Biochemist: The target is a bacterial phospholipase D, or possibly one domain of it: MLSFLSDRNTPSASQTETPPPKWQVYFSPRGGATSAKVQALNNAKSTVLVQAYSFTSHPIADALVRAHRRGVEVQAILDRSKRTQKYNTADMLVRVGIPVLIDASHAIAHNKVMIIDNDVGVTGSFNFTKAVEERNAENLLIIRNKQITALYVGNWRLDKDHSSPFYPQALR

The starting design is a 71-residue minibinder: DEEILQEFLVYFKQKSIDKDGNEILVDVYIVQRIIRGKKGMYIKNYFKVITPSGEIKEGENTVYLREPLNQ

A model of the two together, with the target as the first chain:
Amino acid sequence: MLSFLSDRNTPSASQTETPPPKWQVYFSPRGGATSAKVQALNNAKSTVLVQAYSFTSHPIADALVRAHRRGVEVQAILDRSKRTQKYNTADMLVRVGIPVLIDASHAIAHNKVMIIDNDVGVTGSFNFTKAVEERNAENLLIIRNKQITALYVGNWRLDKDHSSPFYPQALR
Amino acid sequence: DEEILQEFLVYFKQKSIDKDGNEILVDVYIVQRIIRGKKGMYIKNYFKVITPSGEIKEGENTVYLREPLNQ
Repeated sequence: MLSFLSDRNTPSASQTETPPPKWQVYFSPRGGATSAKVQALNNAKSTVLVQAYSFTSHPIADALVRAHRRGVEVQAILDRSKRTQKYNTADMLVRVGIPVLIDASHAIAHNKVMIIDNDVGVTGSFNFTKAVEERNAENLLIIRNKQITALYVGNWRLDKDHSSPFYPQALR
Repeated sequence: DEEILQEFLVYFKQKSIDKDGNEILVDVYIVQRIIRGKKGMYIKNYFKVITPSGEIKEGENTVYLREPLNQ
């Protein structure tokens, strides 16, 4: 089994002493993808924009709440088809004051993207293409590049413009 | 057909752990393309990771960049 050590990229020093690499790739399962996302969110200073098709990961939701409590501006867009998904985290996020919006666009495949501080892009999705059907075959790319993340921000804002607020109601 | 607007080729080494718990360095190759397709723009990333023993893992992902809505 091959796994990546995102927390071992820096020898013995604090994670804040050595600049993180501009590119990182992770695979699941046990490849460090969730830990890498959490670490990136723990380092957020100003903004976190999230676009997700389905959002049931409690470690990531907890990291967003921690960022929000530090004063980071956190906003999330979720897909309409997952609004009532059991165990979704949208209700928890809204109740602590994190805006969650529902994207009602039906015809477009949805991204799995986080943009942190307008200069760190985190993408995670797996297409069943030439890759063999492997259990939990997800990949994660972290890009520290302002030009690329500006494209992600632009798209996030366009999708926000046709999204509506999620209200924490036990309806349906 | 689709048009490749930009292409980035990236190579780096990244730390990983093998099946025996040993720390290893893997070679990571990424091709990133910004593509104008018929339904809008997207970014496609292809990954290849090669271990010191020659094991290869591949993956890909896509980030869609939709054109502005005209309403």

What is the site like?

Structural biologist: The binder lays a four-stranded sheet across target strands carrying W23, V25, F27 and L141, and against a target helix carrying I148, L151 and Y152. A binder loop reaches the more polar stretch around the target's D159 and H162. The structures are computed, and every effect on binding is a prediction from how a model rates the interface, with nothing measured.

Biochemist: What happens with G59->L? That glycine, in the binder's fourth strand, only grazes the target's F27 and N139.

Structural biologist: It is predicted to diminish binding greatly, so the starting design remains the running best. The mutant cannot be placed on the target with confidence. Perhaps there is no room for a side chain here, or the strand needs glycine's flexibility.

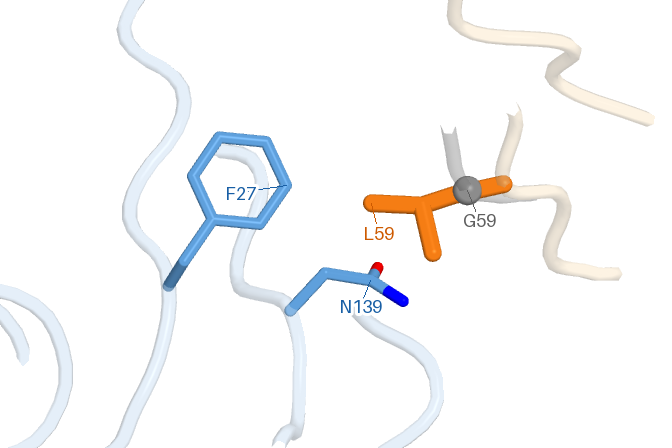
G59->L beside the target's F27 and N139, with the old side chain gray, the new one orange and target residues blue. These views use one predicted model apiece and draw its polar contacts as dashes; some don't hold up in repeat predictions, and the text doesn't count them.

Biochemist: And N45->H, in the third strand, where the asparagine rests on the target's L141?

Structural biologist: The calculation favors it, and it becomes the running best. Histidine keeps L141 and also reaches the target's W23, while the binder's N61 switches its hydrogen bond from target N139 to T123. A flat ring probably covers this nonpolar surface better while still offering polar atoms.

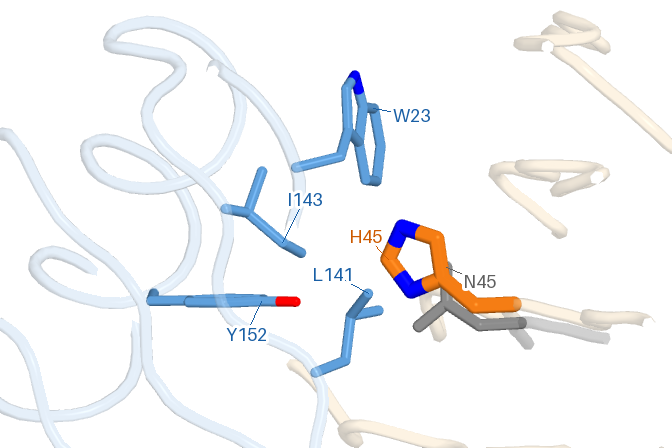
N45->H with the target's W23, L141, I143 and Y152.

Biochemist: I34, in the second strand, brushes the target's I148 and L151. What does I34->Y do?

Structural biologist: That mutant is strongly disfavored and is dropped. Tyrosine makes only glancing contact with L151. The contacts hardly explain so large an effect, though the sheet may need a compact, branched residue here.

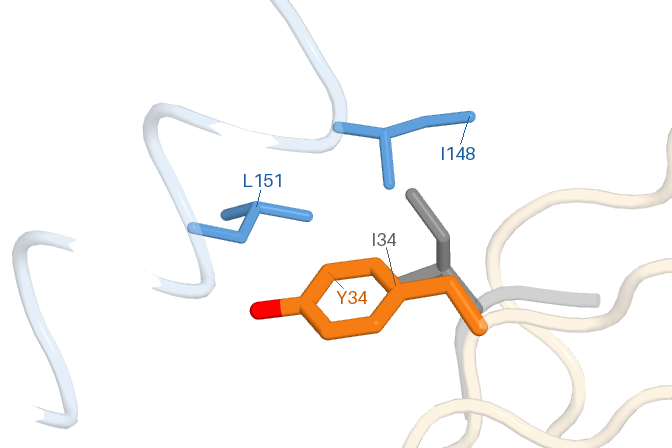
I34->Y near the target's I148 and L151.

Biochemist: What about I43->E? The isoleucine, in the third strand, lies against the target's L151 and Y152.

Structural biologist: It is predicted to diminish binding, so isoleucine stays. Glutamate hydrogen-bonds to Y152 but lets go of L151. The binder shifts, and its R66 loses the salt bridge to target D159. One hydrogen bond probably cannot repay putting a charge on a greasy patch.

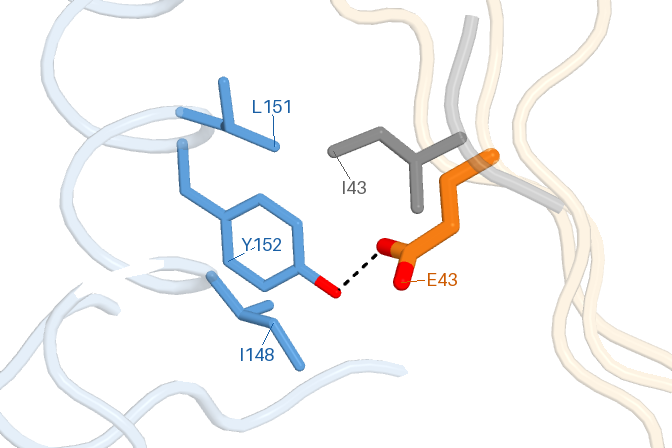
I43->E with the target's I148, L151 and Y152.

Biochemist: Y64, in the fourth strand, hydrogen-bonds through its backbone to the target's N111 and N155. How does Y64->F fare?

Structural biologist: Predicted binding is about the same, and the change is not kept. Phenylalanine makes the same backbone bonds, so the hydroxyl seems dispensable.

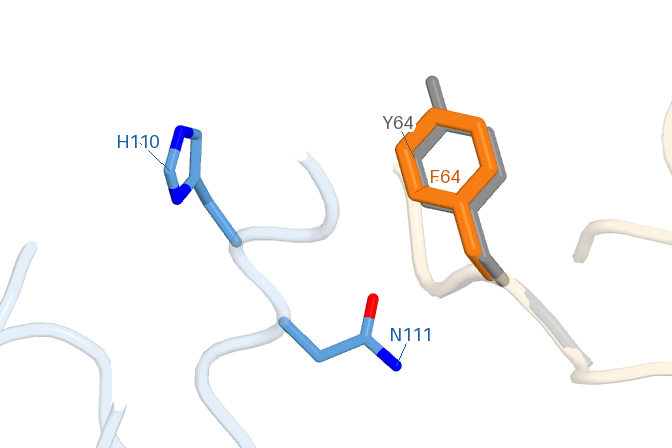
Y64->F beside the target's H110 and N111.

Biochemist: And Q32->L, in the second strand? The glutamine sits against the target's W23 and I148.

Structural biologist: This is predicted to boost binding, and it joins H45 in the running best. Leucine touches the same residues, and likely suits them better than an amide that needs hydrogen-bond partners. The binder's F8 and I34 now settle against target I148 and L151, and its Q6 bonds to target Q147, although H45 leaves W23.

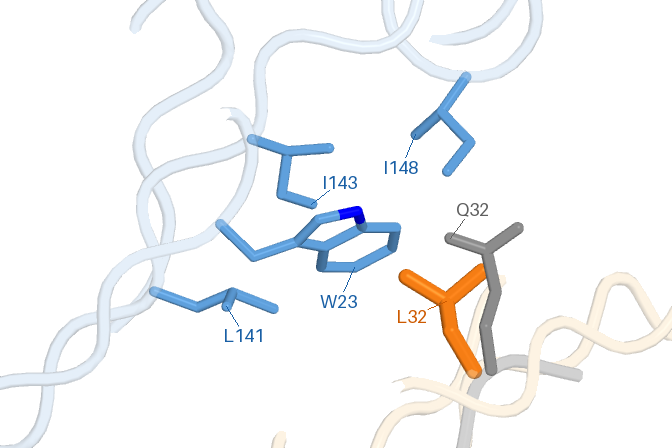
Q32->L among the target's W23, L141, I143 and I148.

Biochemist: F47, in the third strand, contacts the target's V25, F27 and N139. What comes of F47->V?

Structural biologist: The calculation favors the mutant, so V47 is carried forward with H45 and L32. Valine keeps V25 and N139 but gives up F27. Elsewhere, binder I30 reaches target L141, binder N61 meets target S125, and binder R66 hydrogen-bonds to target H162. The smaller side chain, well suited to a strand, may let the whole sheet seat more closely.

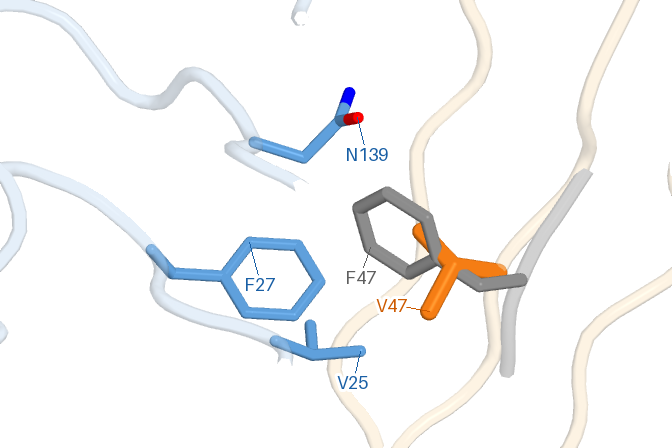
F47->V with the target's V25, F27 and N139.

Biochemist: In the first strand, V10 leans on the target's W23. What about V10->F?

Structural biologist: It is disfavored, and valine stays. Phenylalanine still touches W23, but the binder's distant loop loosens, with R66 losing its hydrogen bond to target H162 and P68 leaving target L158. A rigid ring may nudge the sheet out of position.

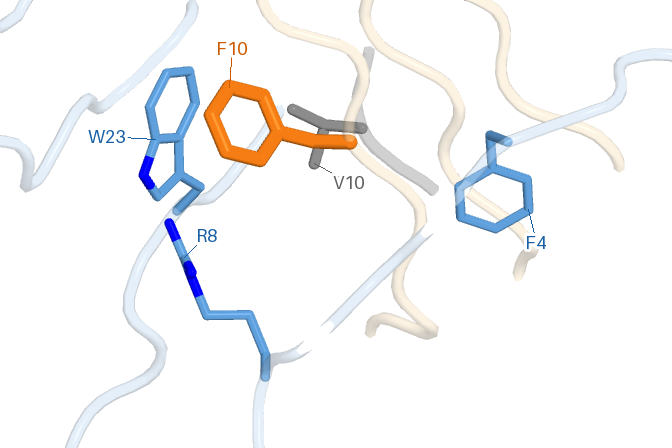
V10->F near the target's F4, R8 and W23.

Biochemist: E67, in the binder's loop, scarcely reaches the target's L158. What does E67->Y give?

Structural biologist: The prediction hardly moves, so the running best stands. Tyrosine lies along the target's L151, G154 and L158 and hydrogen-bonds to the backbone of L151 and N155. However, binder R66 loses a salt bridge to target D103, and binder L69 leaves target H162. The gains and losses may cancel.

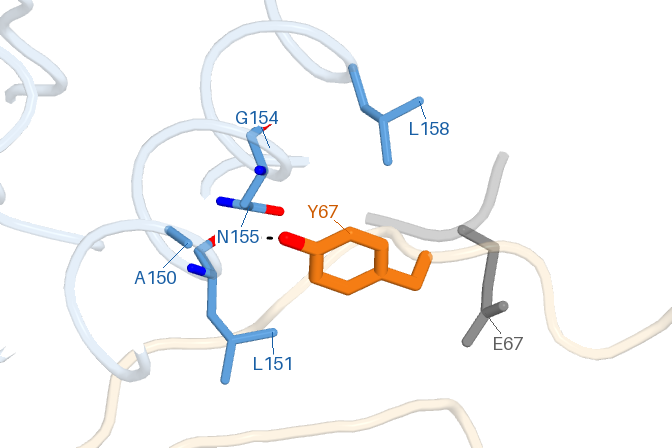
E67->Y with the target's A150, L151, G154, N155 and L158.

Biochemist: Back at I43, against the target's L151 and Y152, how does I43->Y do?

Structural biologist: Binding is predicted to diminish, and the change is discarded. Tyrosine retains both neighbors, but binder I30 loses target V25, and the binder's loop loosens at target H162. Taken with the glutamate mutant, this suggests a spot that wants a nonpolar side chain of modest size.

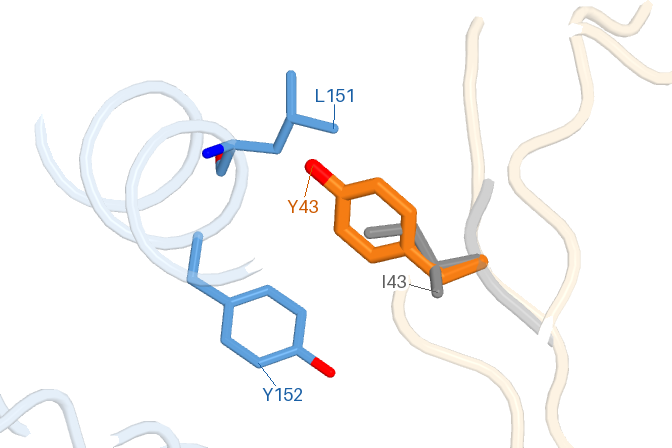
I43->Y against the target's L151 and Y152.

Biochemist: And E58->F, in the fourth strand, where the glutamate just skims the target's F27?

Structural biologist: The calculation has no real preference, so E58 remains. Phenylalanine also only skims F27, apparently too poorly placed for the rings to stack.

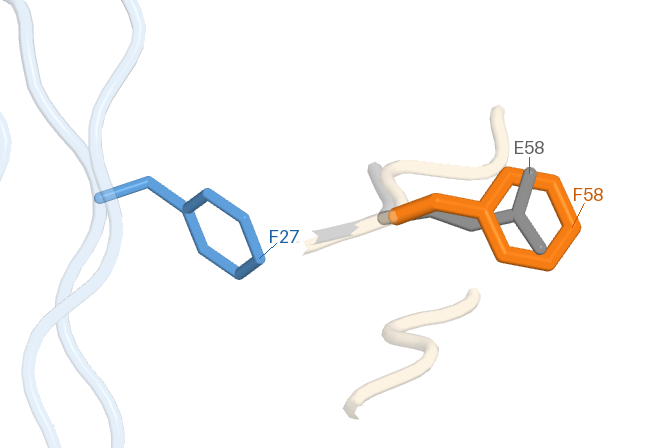
E58->F near the target's F27.

Biochemist: What about V10->M, replacing that valine on the target's W23?

Structural biologist: It leaves predicted binding about level and is not adopted. Methionine keeps the W23 contact, with some reshuffling nearby. Its flexible chain can probably adapt where phenylalanine's ring could not.

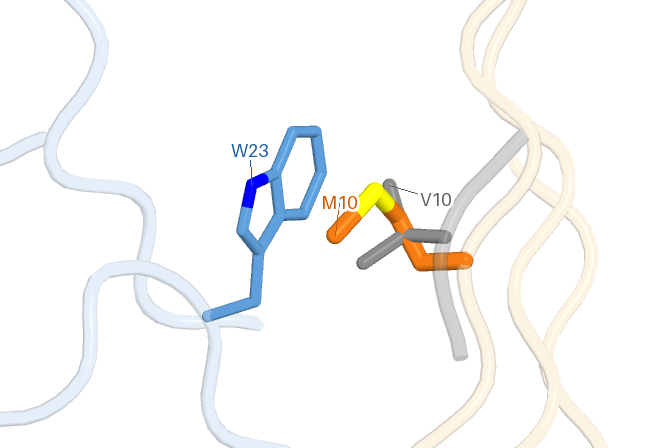
V10->M beside the target's W23.

Biochemist: E60, in the fourth strand, makes a backbone hydrogen bond to the target's N139. What follows from E60->L?

Structural biologist: Neither a boost nor a loss is predicted, and glutamate stays. Leucine makes the same bond, which suggests that the main chain does the work here.

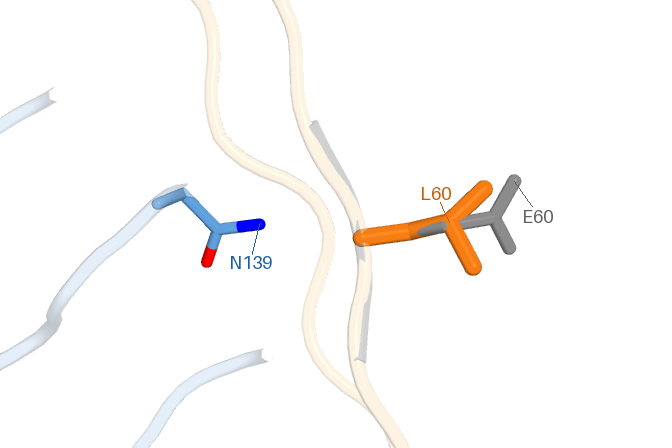
E60->L with the target's N139.

Biochemist: F8, in the first strand, rests on the target's I148. And F8->Y?

Structural biologist: The mutant is rated much like the running best, which it does not replace. Tyrosine keeps I148, adds the target's L5 and W23, and hydrogen-bonds to its Q147. Meanwhile, binder I30 and P68 lose target L141 and L158, which may offset those additions.

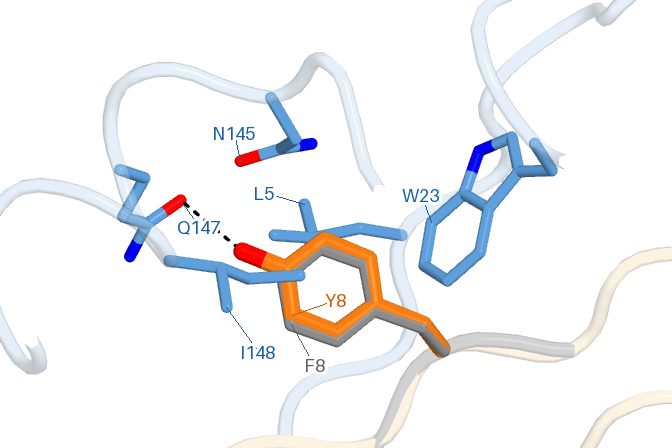
F8->Y among the target's L5, W23, N145, Q147 and I148.

Biochemist: I30, in the second strand, nestles among the target's W23, V25 and L141. What happens with I30->E?

Structural biologist: The calculation disfavors it heavily, so isoleucine is retained. Glutamate holds on to W23 alone, and the binder's H45 and V47 both lose target N139. Burying a carboxylate among nonpolar groups, away from water and without a countercharge, is the likely cost.

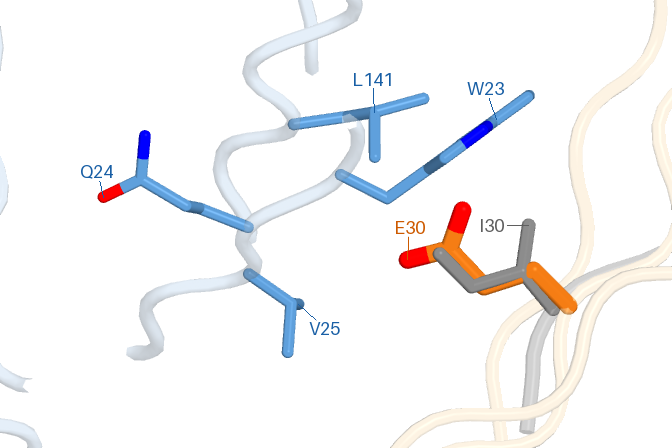
I30->E with the target's W23, Q24, V25 and L141.

Biochemist: How about P68->M, in the loop, where the proline touches the target's L158?

Structural biologist: Predicted binding is essentially unchanged, and proline stays. Methionine finds no lasting contact with the target, so the proline's contact with L158 seems to matter little.

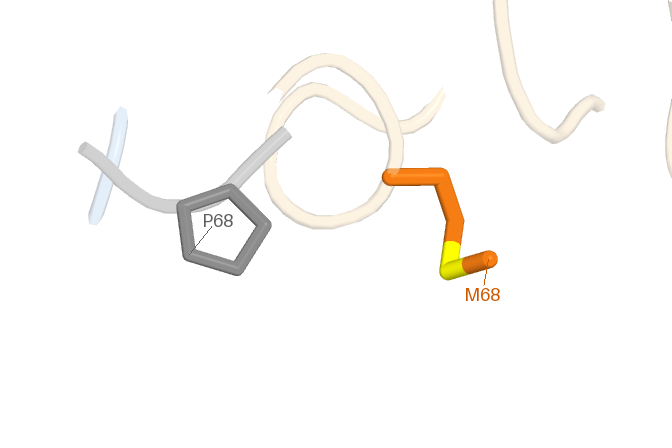
P68->M, with the old binder laid onto the new pose and no target residue close enough to draw.

Biochemist: Q6, in the first strand, hydrogen-bonds to the target's Q147. What does Q6->S do?

Structural biologist: It comes out about even in the calculation and is not taken up. Serine bonds to Q147 too, so either polar side chain appears to serve.

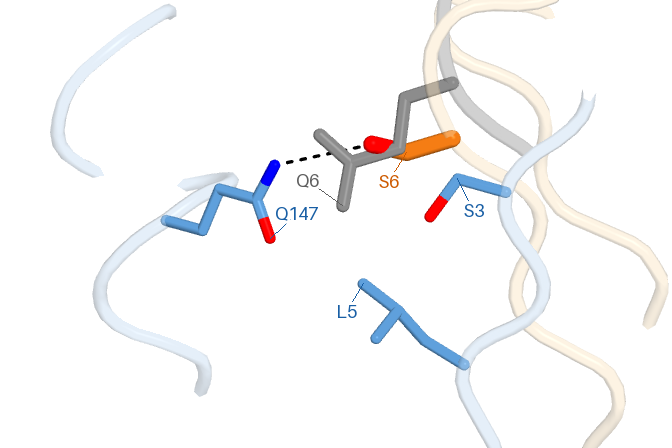
Q6->S near the target's S3, L5 and Q147.

Biochemist: Which design is best overall?

Structural biologist: The one combining N45->H, Q32->L and F47->V. It is predicted to bind far better than the start, and its interface is modelled with confidence: DEEILQEFLVYFKQKSIDKDGNEILVDVYIVLRIIRGKKGMYIKHYVKVITPSGEIKEGENTVYLREPLNQ

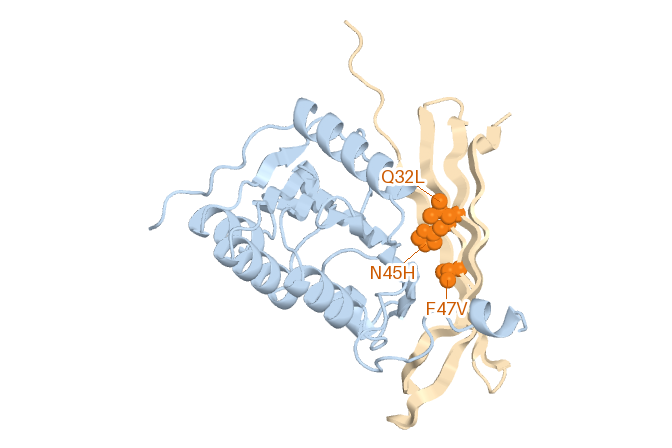
The whole final complex, with the target pale blue, the binder pale orange and the side chains that differ from the start as orange spheres.

Biochemist: So what does this target want from a binder?

Structural biologist: The predictions favor a close-fitting sheet with modest nonpolar side chains at its center. On the binder, that means I30 and L32 over the target's W23, V47 on its V25, and I34 and I43 against the helix at its L151. Binder position 45 does better with histidine, which ends up covering target L141 and hydrogen-bonding to target N139. Position 10 accepts valine or methionine.

Around that center, the binder's backbone at 60 and 64 bonds to target N139 and N111, and its R66 pairs with target D103 and D159, though that arginine's own contribution is untested. The changes at binder positions 6, 8, 58, 60, 64, 67 and 68 make little predicted difference, even when they add contacts. The predictions argue against glutamate at 30 or 43, large aromatic rings at 10, 34, 43 or 47, and replacing G59 with something as bulky as leucine.